Side-chain swaps in a minibinder against a mannose-6-phosphate isomerase domain protein

The target is a mannose-6-phosphate isomerase type II C-terminal domain-containing protein.

Target sequence: MNIVTKPWGSYKDLERNCFRVVKIITISPNQRFSLQKHFKREEFWYILSGTGIITLDSVTKNVSSKDHFYIPIGLIHRLQSGNDGIEFLEIQQGECNEFDIVRIEDDYNRVTNKI

Starting binder sequence: MSEAERARRLFREAISLLVELVSTHVRYQKAIADGGGDADALFRRFAELARRFEEVVAQIRGPAPELYDPELIDLYRFLKREMREAEAAQ

Computed backbone of the complex, before any changes:
Amino acid sequence: MNIVTKPWGSYKDLERNCFRVVKIITISPNQRFSLQKHFKREEFWYILSGTGIITLDSVTKNVSSKDHFYIPIGLIHRLQSGNDGIEFLEIQQGECNEFDIVRIEDDYNRVTNKI
Amino acid sequence: MSEAERARRLFREAISLLVELVSTHVRYQKAIADGGGDADALFRRFAELARRFEEVVAQIRGPAPELYDPELIDLYRFLKREMREAEAAQ
């Protein structure tokens, strides 16, 4: 299985097709991926380990192991890890395309449609 | 069917079962929090899916141990433990 490295951490695809993607995602300690949304897919997140802060539109809240979140199409979202990082399961459903992303804020200067 | 093709088929089936296990677990958690309407049915469905998942994984590990994915198994064991703990808290 391929591991994809990102500035904030990494992920491994367990499954990838045009209608469903299943990933194990690791966020390195004290990192966050871009504040983002998608137009053609929904996501489900299940936190496997670690702690941090989730943003869902205008709401922020703490997360820990066993928490889960539904992210409908168009919902602005981000996950920020605490001192021990976060590992979580992400299931994407809908029309799954890595170019279907709008980044609103990005610590790594990728606000244009970069993968 | 080649070994690689069989492994890909079994792995896709295992992933599909895992997705259903996660969904059923989340629905179970919601059902017990809301007063348990469908909780018994959801627990039985989880058990059925778990049995099928174990059957599929046995076809990977036994005959072709190099095709065994430990991350998939660890995730399954985590879900099974969480489901058991949620039921016991009832």

All structures here are computed, and every change in binding is a prediction rather than a measurement.

The first design carries E71Y. In the starting binder, E71 on helix 3 forms a salt bridge with target K12 but also lies near the like charge of target E87. The variant is predicted to bind worse, and the swap is dropped. It cannot be placed reliably on the target, so its contacts are unknown; losing the salt bridge may cost more than relieving the repulsion gains.

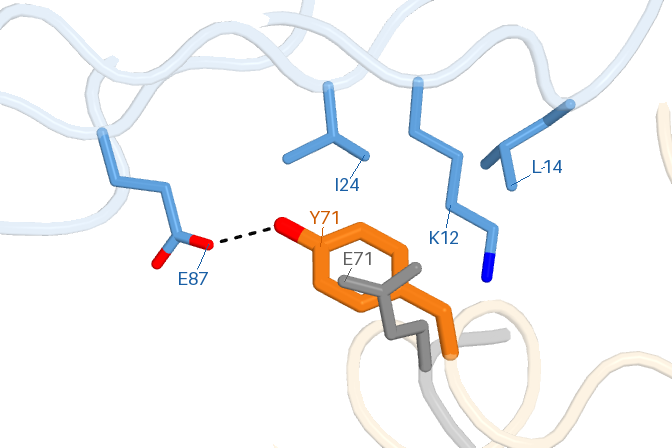
E71Y beside target K12, L14, I24 and E87, with the old side chain in gray, the new one in orange and target residues in blue. Here and below, any dashes link polar atoms that lie close in one sampled model; the text goes by what most predictions agree on, which may be fewer bonds.

The next design is L67G+E71R+L75I. Binder L67 sits in a loop with no lasting target contact, E71 lies near target K12 and E87, and L75 on helix 3 rests against target L48 and L89. Computed binding goes up sharply, and this becomes the parent sequence. R71 lies against target L48 and forms a salt bridge with E87, I75 adds target Y46 to the leucine's contacts, and G67 grazes target L14. The binder also shifts: V19 reaches target Q93 and V26 reaches target Y70, while I15 leaves target L14 and H25 leaves target Y46. Turning repulsion from E87 into attraction is a plausible contributor, but this design alone cannot separate the three swaps.

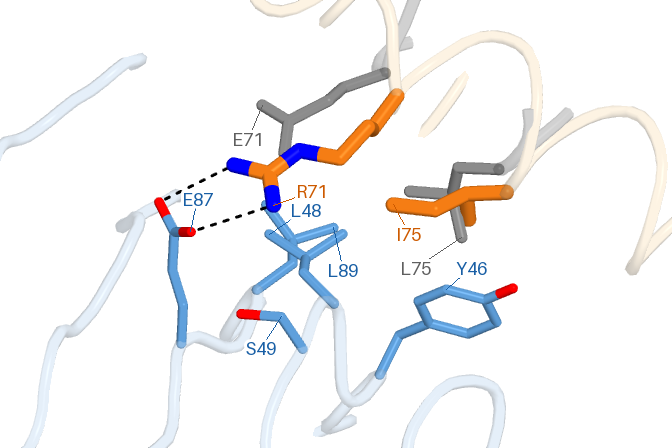
L75I and E71R with target Y46, L48, S49, E87 and L89, the old binder superimposed on the new pose.

S16Q lengthens a helix 1 side chain that hydrogen-bonds to target R20. Predicted binding is essentially unchanged, and the parent sequence keeps its serine. The glutamine only brushes target E15 and R20, which suggests that this particular hydrogen bond contributes little.

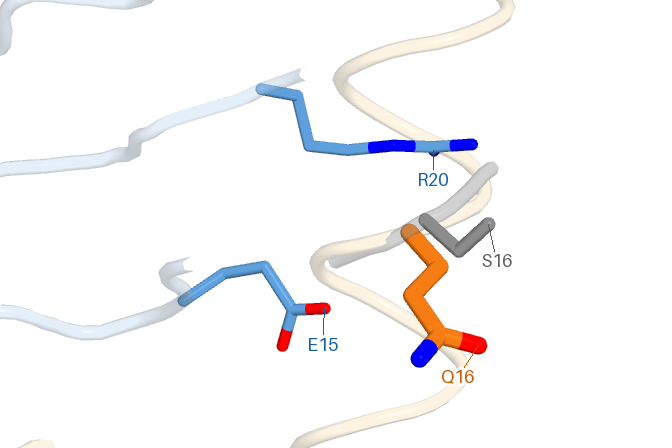
S16Q with target E15 and R20.

On helix 3, E82S replaces a glutamate that makes only glancing contact with target H68 in the parent sequence. The design comes out level in the prediction and is not carried forward. The serine has no persistent partner, consistent with a position at the margin of the interface.

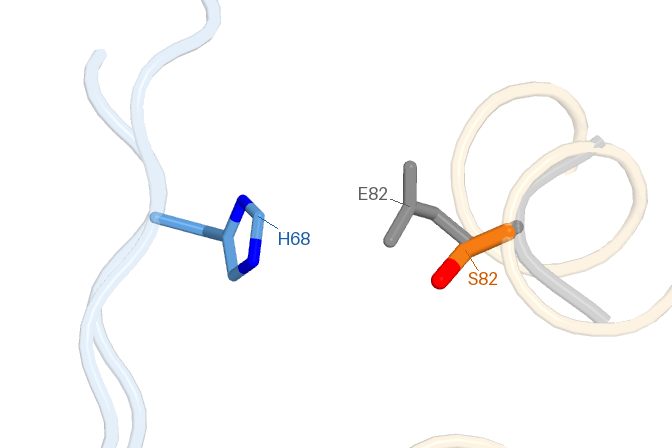
E82S with target H68.

E66W puts a tryptophan in the binder's loop, where glutamate lies against target M1. This design is predicted to bind much more weakly, so E66 stays. The tryptophan still touches M1 and adds a backbone hydrogen bond to target K12, so the contacts do not explain the loss. The loop may need the negative charge, or may accommodate a bulky ring poorly.

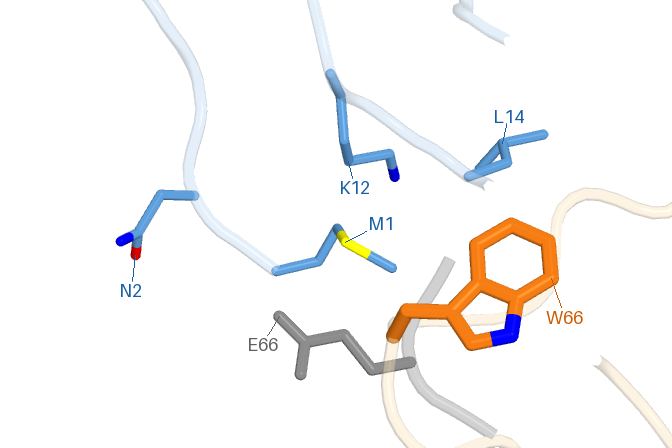
E66W with target M1, N2, K12 and L14.

I15N changes a helix 1 isoleucine that sits against target E15 and V22. Computed binding goes down steeply, and the swap is discarded. The asparagine makes only faint contact with target L14 and E15. A polar amide is probably a poor substitute for a branched hydrocarbon over the target's valine, since it covers less nonpolar surface and is costly to remove from water.

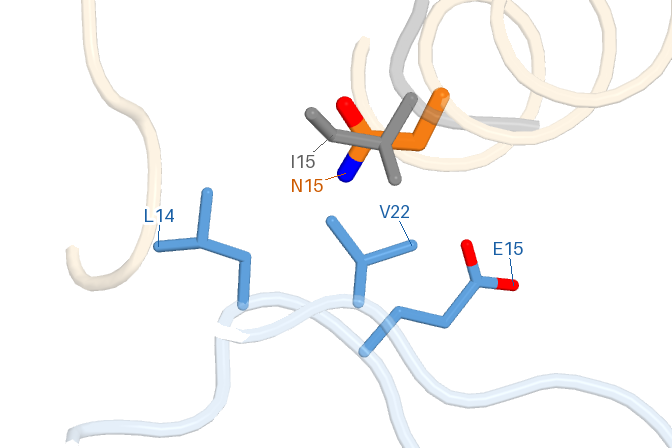
I15N with target L14, E15 and V22.

E66F+R71I+D74S removes three charges from the binder. In the parent sequence E66 touches target M1, R71 contacts target L48 and pairs with E87, and D74 on helix 3 grazes target Y46. The combination comes out far behind in the prediction, and none of it is kept. No dependable bound arrangement emerges. Loss of the salt bridge is one reasonable explanation, although the effect cannot be assigned to a single swap.

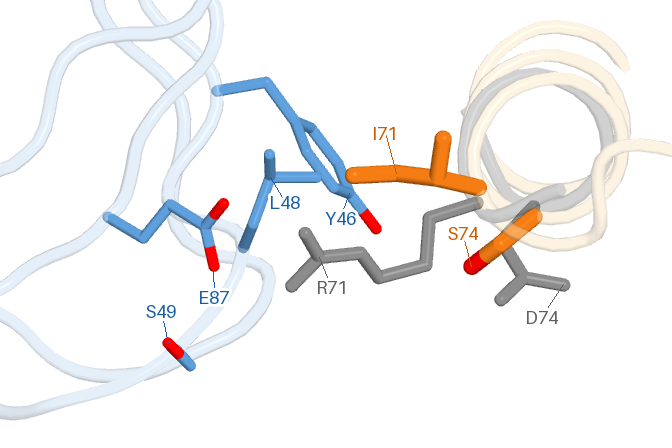
R71I and D74S superimposed on the parent pose, with target Y46, L48, S49 and E87.

D69N neutralizes a loop aspartate that rests on target I24 and lies close to the negative charge of target E87. The design is predicted to bind far worse, and D69 is retained. The variant has no reliable placement, and the parent's contacts do not account for the result, since removing a repulsion would be expected to help. One possibility is that the charged aspartate stabilizes the start of helix 3, a common role for this residue.

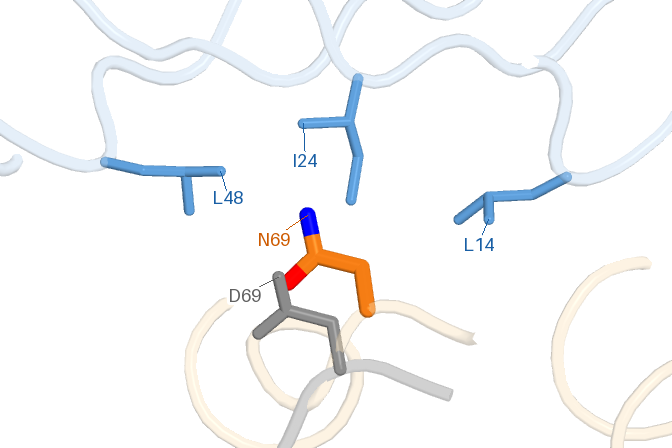
D69N superimposed on the parent pose, with target L14, I24 and L48.

R71Q substitutes a neutral amide for the arginine that lies along target L48 and pairs with target E87. Computed binding goes down by a large margin, leaving the parent sequence unchanged. The glutamine hydrogen-bonds to target K12 and E87 and touches I24. Among other rearrangements, binder V19, V26 and L72 lose contact with target Q93, Y70 and L14, respectively. Neutral hydrogen bonds apparently do not replace the arginine's combination of charge and reach.

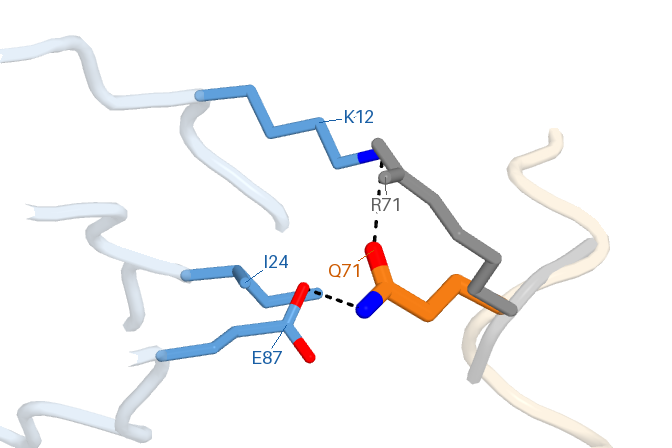
R71Q with target K12, I24 and E87, the old binder superimposed on the new pose.

D69F places an aromatic ring at the loop position where aspartate meets target I24, near E87. Much weaker binding is predicted, and the swap is set aside. The modelled complex is too uncertain to supply contacts. Although phenylalanine could in principle suit an isoleucine neighbor, the result fits the idea that the loop depends on aspartate for its shape.

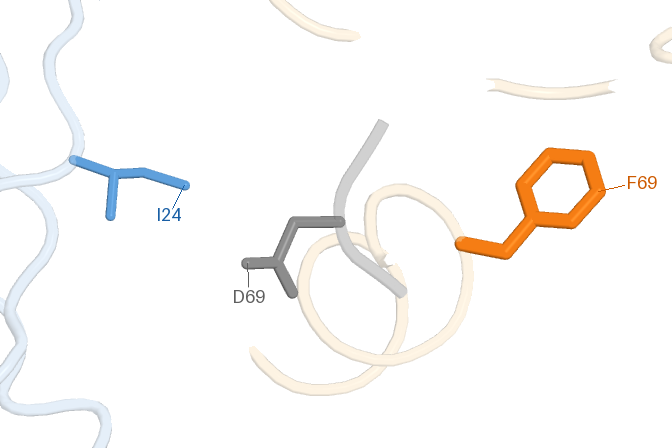
D69F superimposed on the parent pose, with target I24.

R71K keeps the positive charge at the position that contacts target L48 and E87. The lysine design comes out far behind in the prediction, so arginine remains. Lysine preserves both the L48 contact and the salt bridge, while target L14 exchanges binder L72 for I15. These small differences do not explain so large a loss. Charge alone seems insufficient, and arginine's flat guanidinium group may offer hydrogen-bond geometry that an amine cannot.

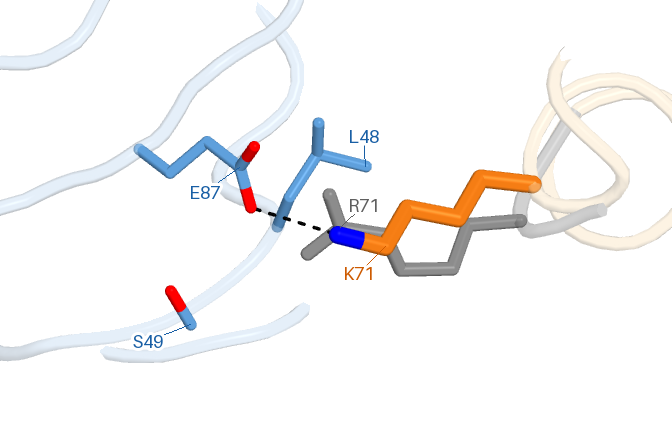
R71K with target L48, S49 and E87.

V22H alters the binder's helix 1 valine that nestles against target F44 and I91. The variant is predicted to bind far more weakly and is not kept. Histidine touches the same residues, and binder E20 and S23 gain polar contacts with target R20 and Q93. However, binder I15 loses target V22, and binder V19 loses target I91 and Q93. The larger, more polar ring probably disturbs the fit of helix 1 on this hydrophobic patch.

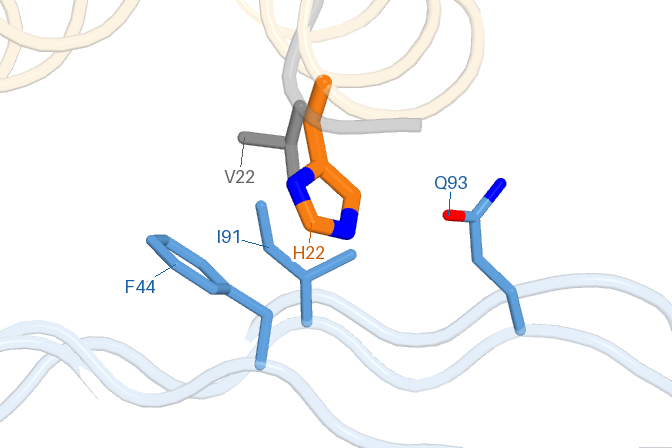
V22H with target F44, I91 and Q93.

D74G removes a helix 3 side chain that only skims target Y46. Computed binding goes down, and the parent sequence stands. Glycine makes no lasting target contact. With so little contact to lose, the likelier cause lies within the binder, because glycine's flexibility tends to destabilize a helix.

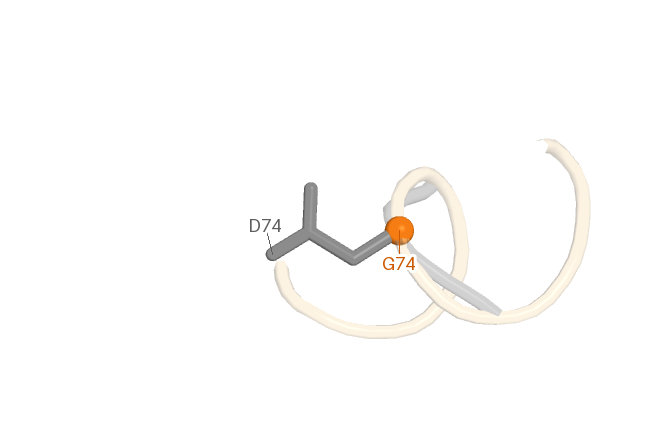
D74G, with no target residue near enough to be drawn.

D69V puts a small branched hydrocarbon in place of the loop aspartate that touches target I24 and sits near E87. The design comes out far behind in the prediction, and the aspartate stays. Valine finds no stable partner on the target, while binder Y68 gains contact with target L14 and binder L72 loses target L89. Polar, aromatic and aliphatic replacements all lower computed binding here, which suggests a structural role specific to aspartate.

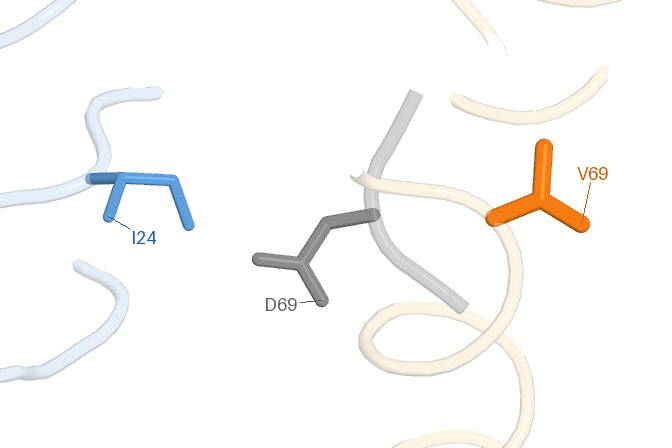
D69V with target I24.

In V22L+S23N+F78L, the replaced binder residues are V22, against target F44 and I91; S23, lightly touching target Q93; and F78 on helix 3, against target Y46 and H68. The design is predicted to bind worse, and all three swaps are dropped. Both leucines keep their predecessors' partners, and N23 gains a hydrogen bond to target Q93, so the contacts offer no clear cause. A poorer shape match at either leucine is possible, but neither is tested alone.

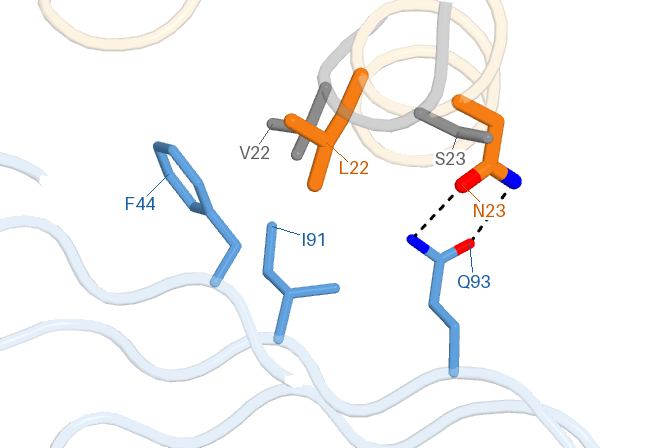
V22L and S23N with target F44, I91 and Q93.

V19A shortens a helix 1 side chain that contacts target R20, I91 and Q93. This design is predicted to bind more tightly and becomes the parent sequence. Alanine still touches target R20 and makes a backbone hydrogen bond with Q93. Nearby, binder I15 moves from target E15 to L14, and the hydrogen bond from binder S16 switches from target R20 to E15. The smaller side chain may let the helix settle more closely on the target's strands.

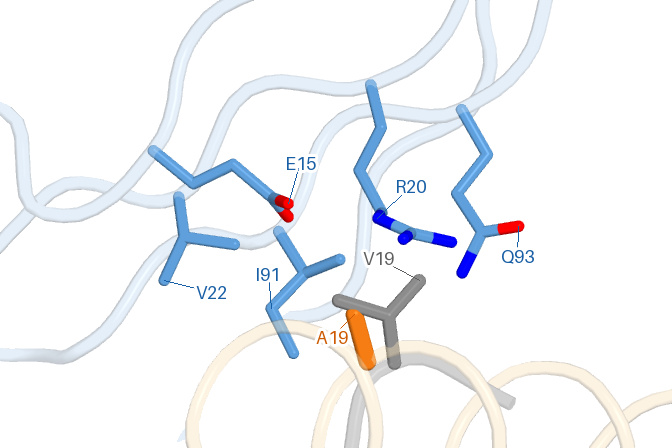
V19A with target E15, R20, V22, I91 and Q93.

R71E reverses the charge of the arginine that rests on target L48 and forms a salt bridge with target E87. Computed binding goes down sharply, and arginine is kept. Glutamate still lies against L48, but the salt bridge is gone. The loss of that pairing is the likely cause, although the lysine result indicates that arginine's shape matters along with its charge.

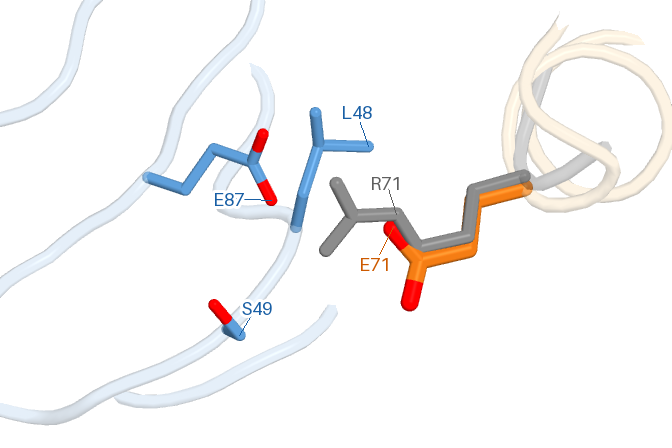
R71E with target L48, S49 and E87.

I75L restores the starting residue at a helix 3 position where isoleucine contacts target Y46 and L89. The design comes out ahead in the prediction and becomes the parent sequence. Leucine keeps target Y46 and exchanges L89 for F44, while binder F78 loses its contact with Y46. Branching farther from the backbone may fit these two aromatic rings better, and leucine also suits a helix more than isoleucine does. The earlier gain from three swaps therefore probably owes little to L75I, though the surrounding sequence differs.

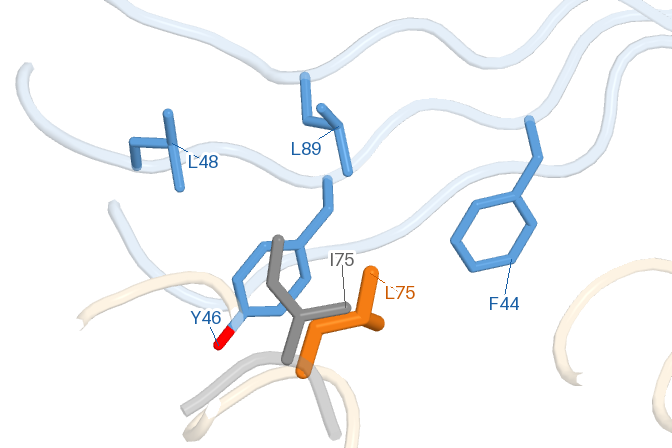
I75L with target F44, Y46, L48 and L89.

The best design overall differs from the start by V19A+L67G+E71R. It is predicted to bind far better than the starting binder, and its interface is modelled with confidence.

Final binder sequence: MSEAERARRLFREAISLLAELVSTHVRYQKAIADGGGDADALFRRFAELARRFEEVVAQIRGPAPEGYDPRLIDLYRFLKREMREAEAAQ

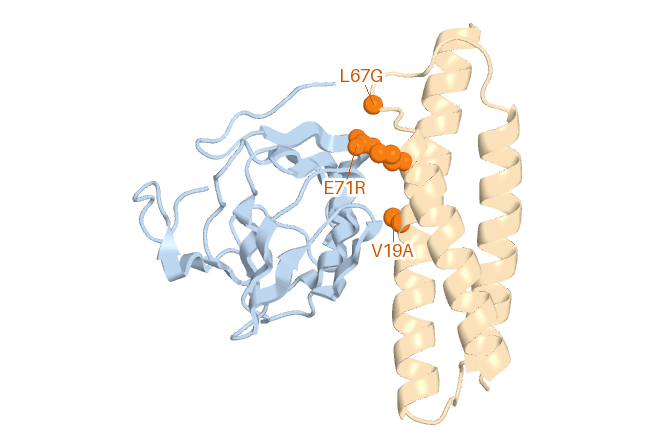
The final complex, with the target in pale blue, the binder in pale orange and the side chains that differ from the start as orange spheres.

The predictions favor a binder that lays hydrophobic side chains from two helices across the target's strands. On helix 1, I15 covers target L14 and V22, binder V22 fits against target F44 and I91, and V26 meets target Y70. Position 19 does better with a small alanine than with valine. On helix 3, L72 contacts target L89, F78 contacts target H68, and leucine is preferred to isoleucine at position 75, over target F44 and Y46.

Among polar contacts, the clearest preference is for arginine at binder position 71, which pairs with target E87, lies along target L48 and hydrogen-bonds to its backbone. Even lysine is a poor substitute in the prediction. Binder K30 pairs with target E42 and binder S23 hydrogen-bonds to target Q93, but neither is tested alone, and the same holds for the loop glycine at position 67. The loop does best with E66 and D69 in place, whereas positions 16 and 82 each tolerate the polar swap tried. The predictions argue against asparagine at position 15, histidine at 22, a bulky ring at 66, glycine within helix 3 at 74, and every tested replacement of D69 or R71.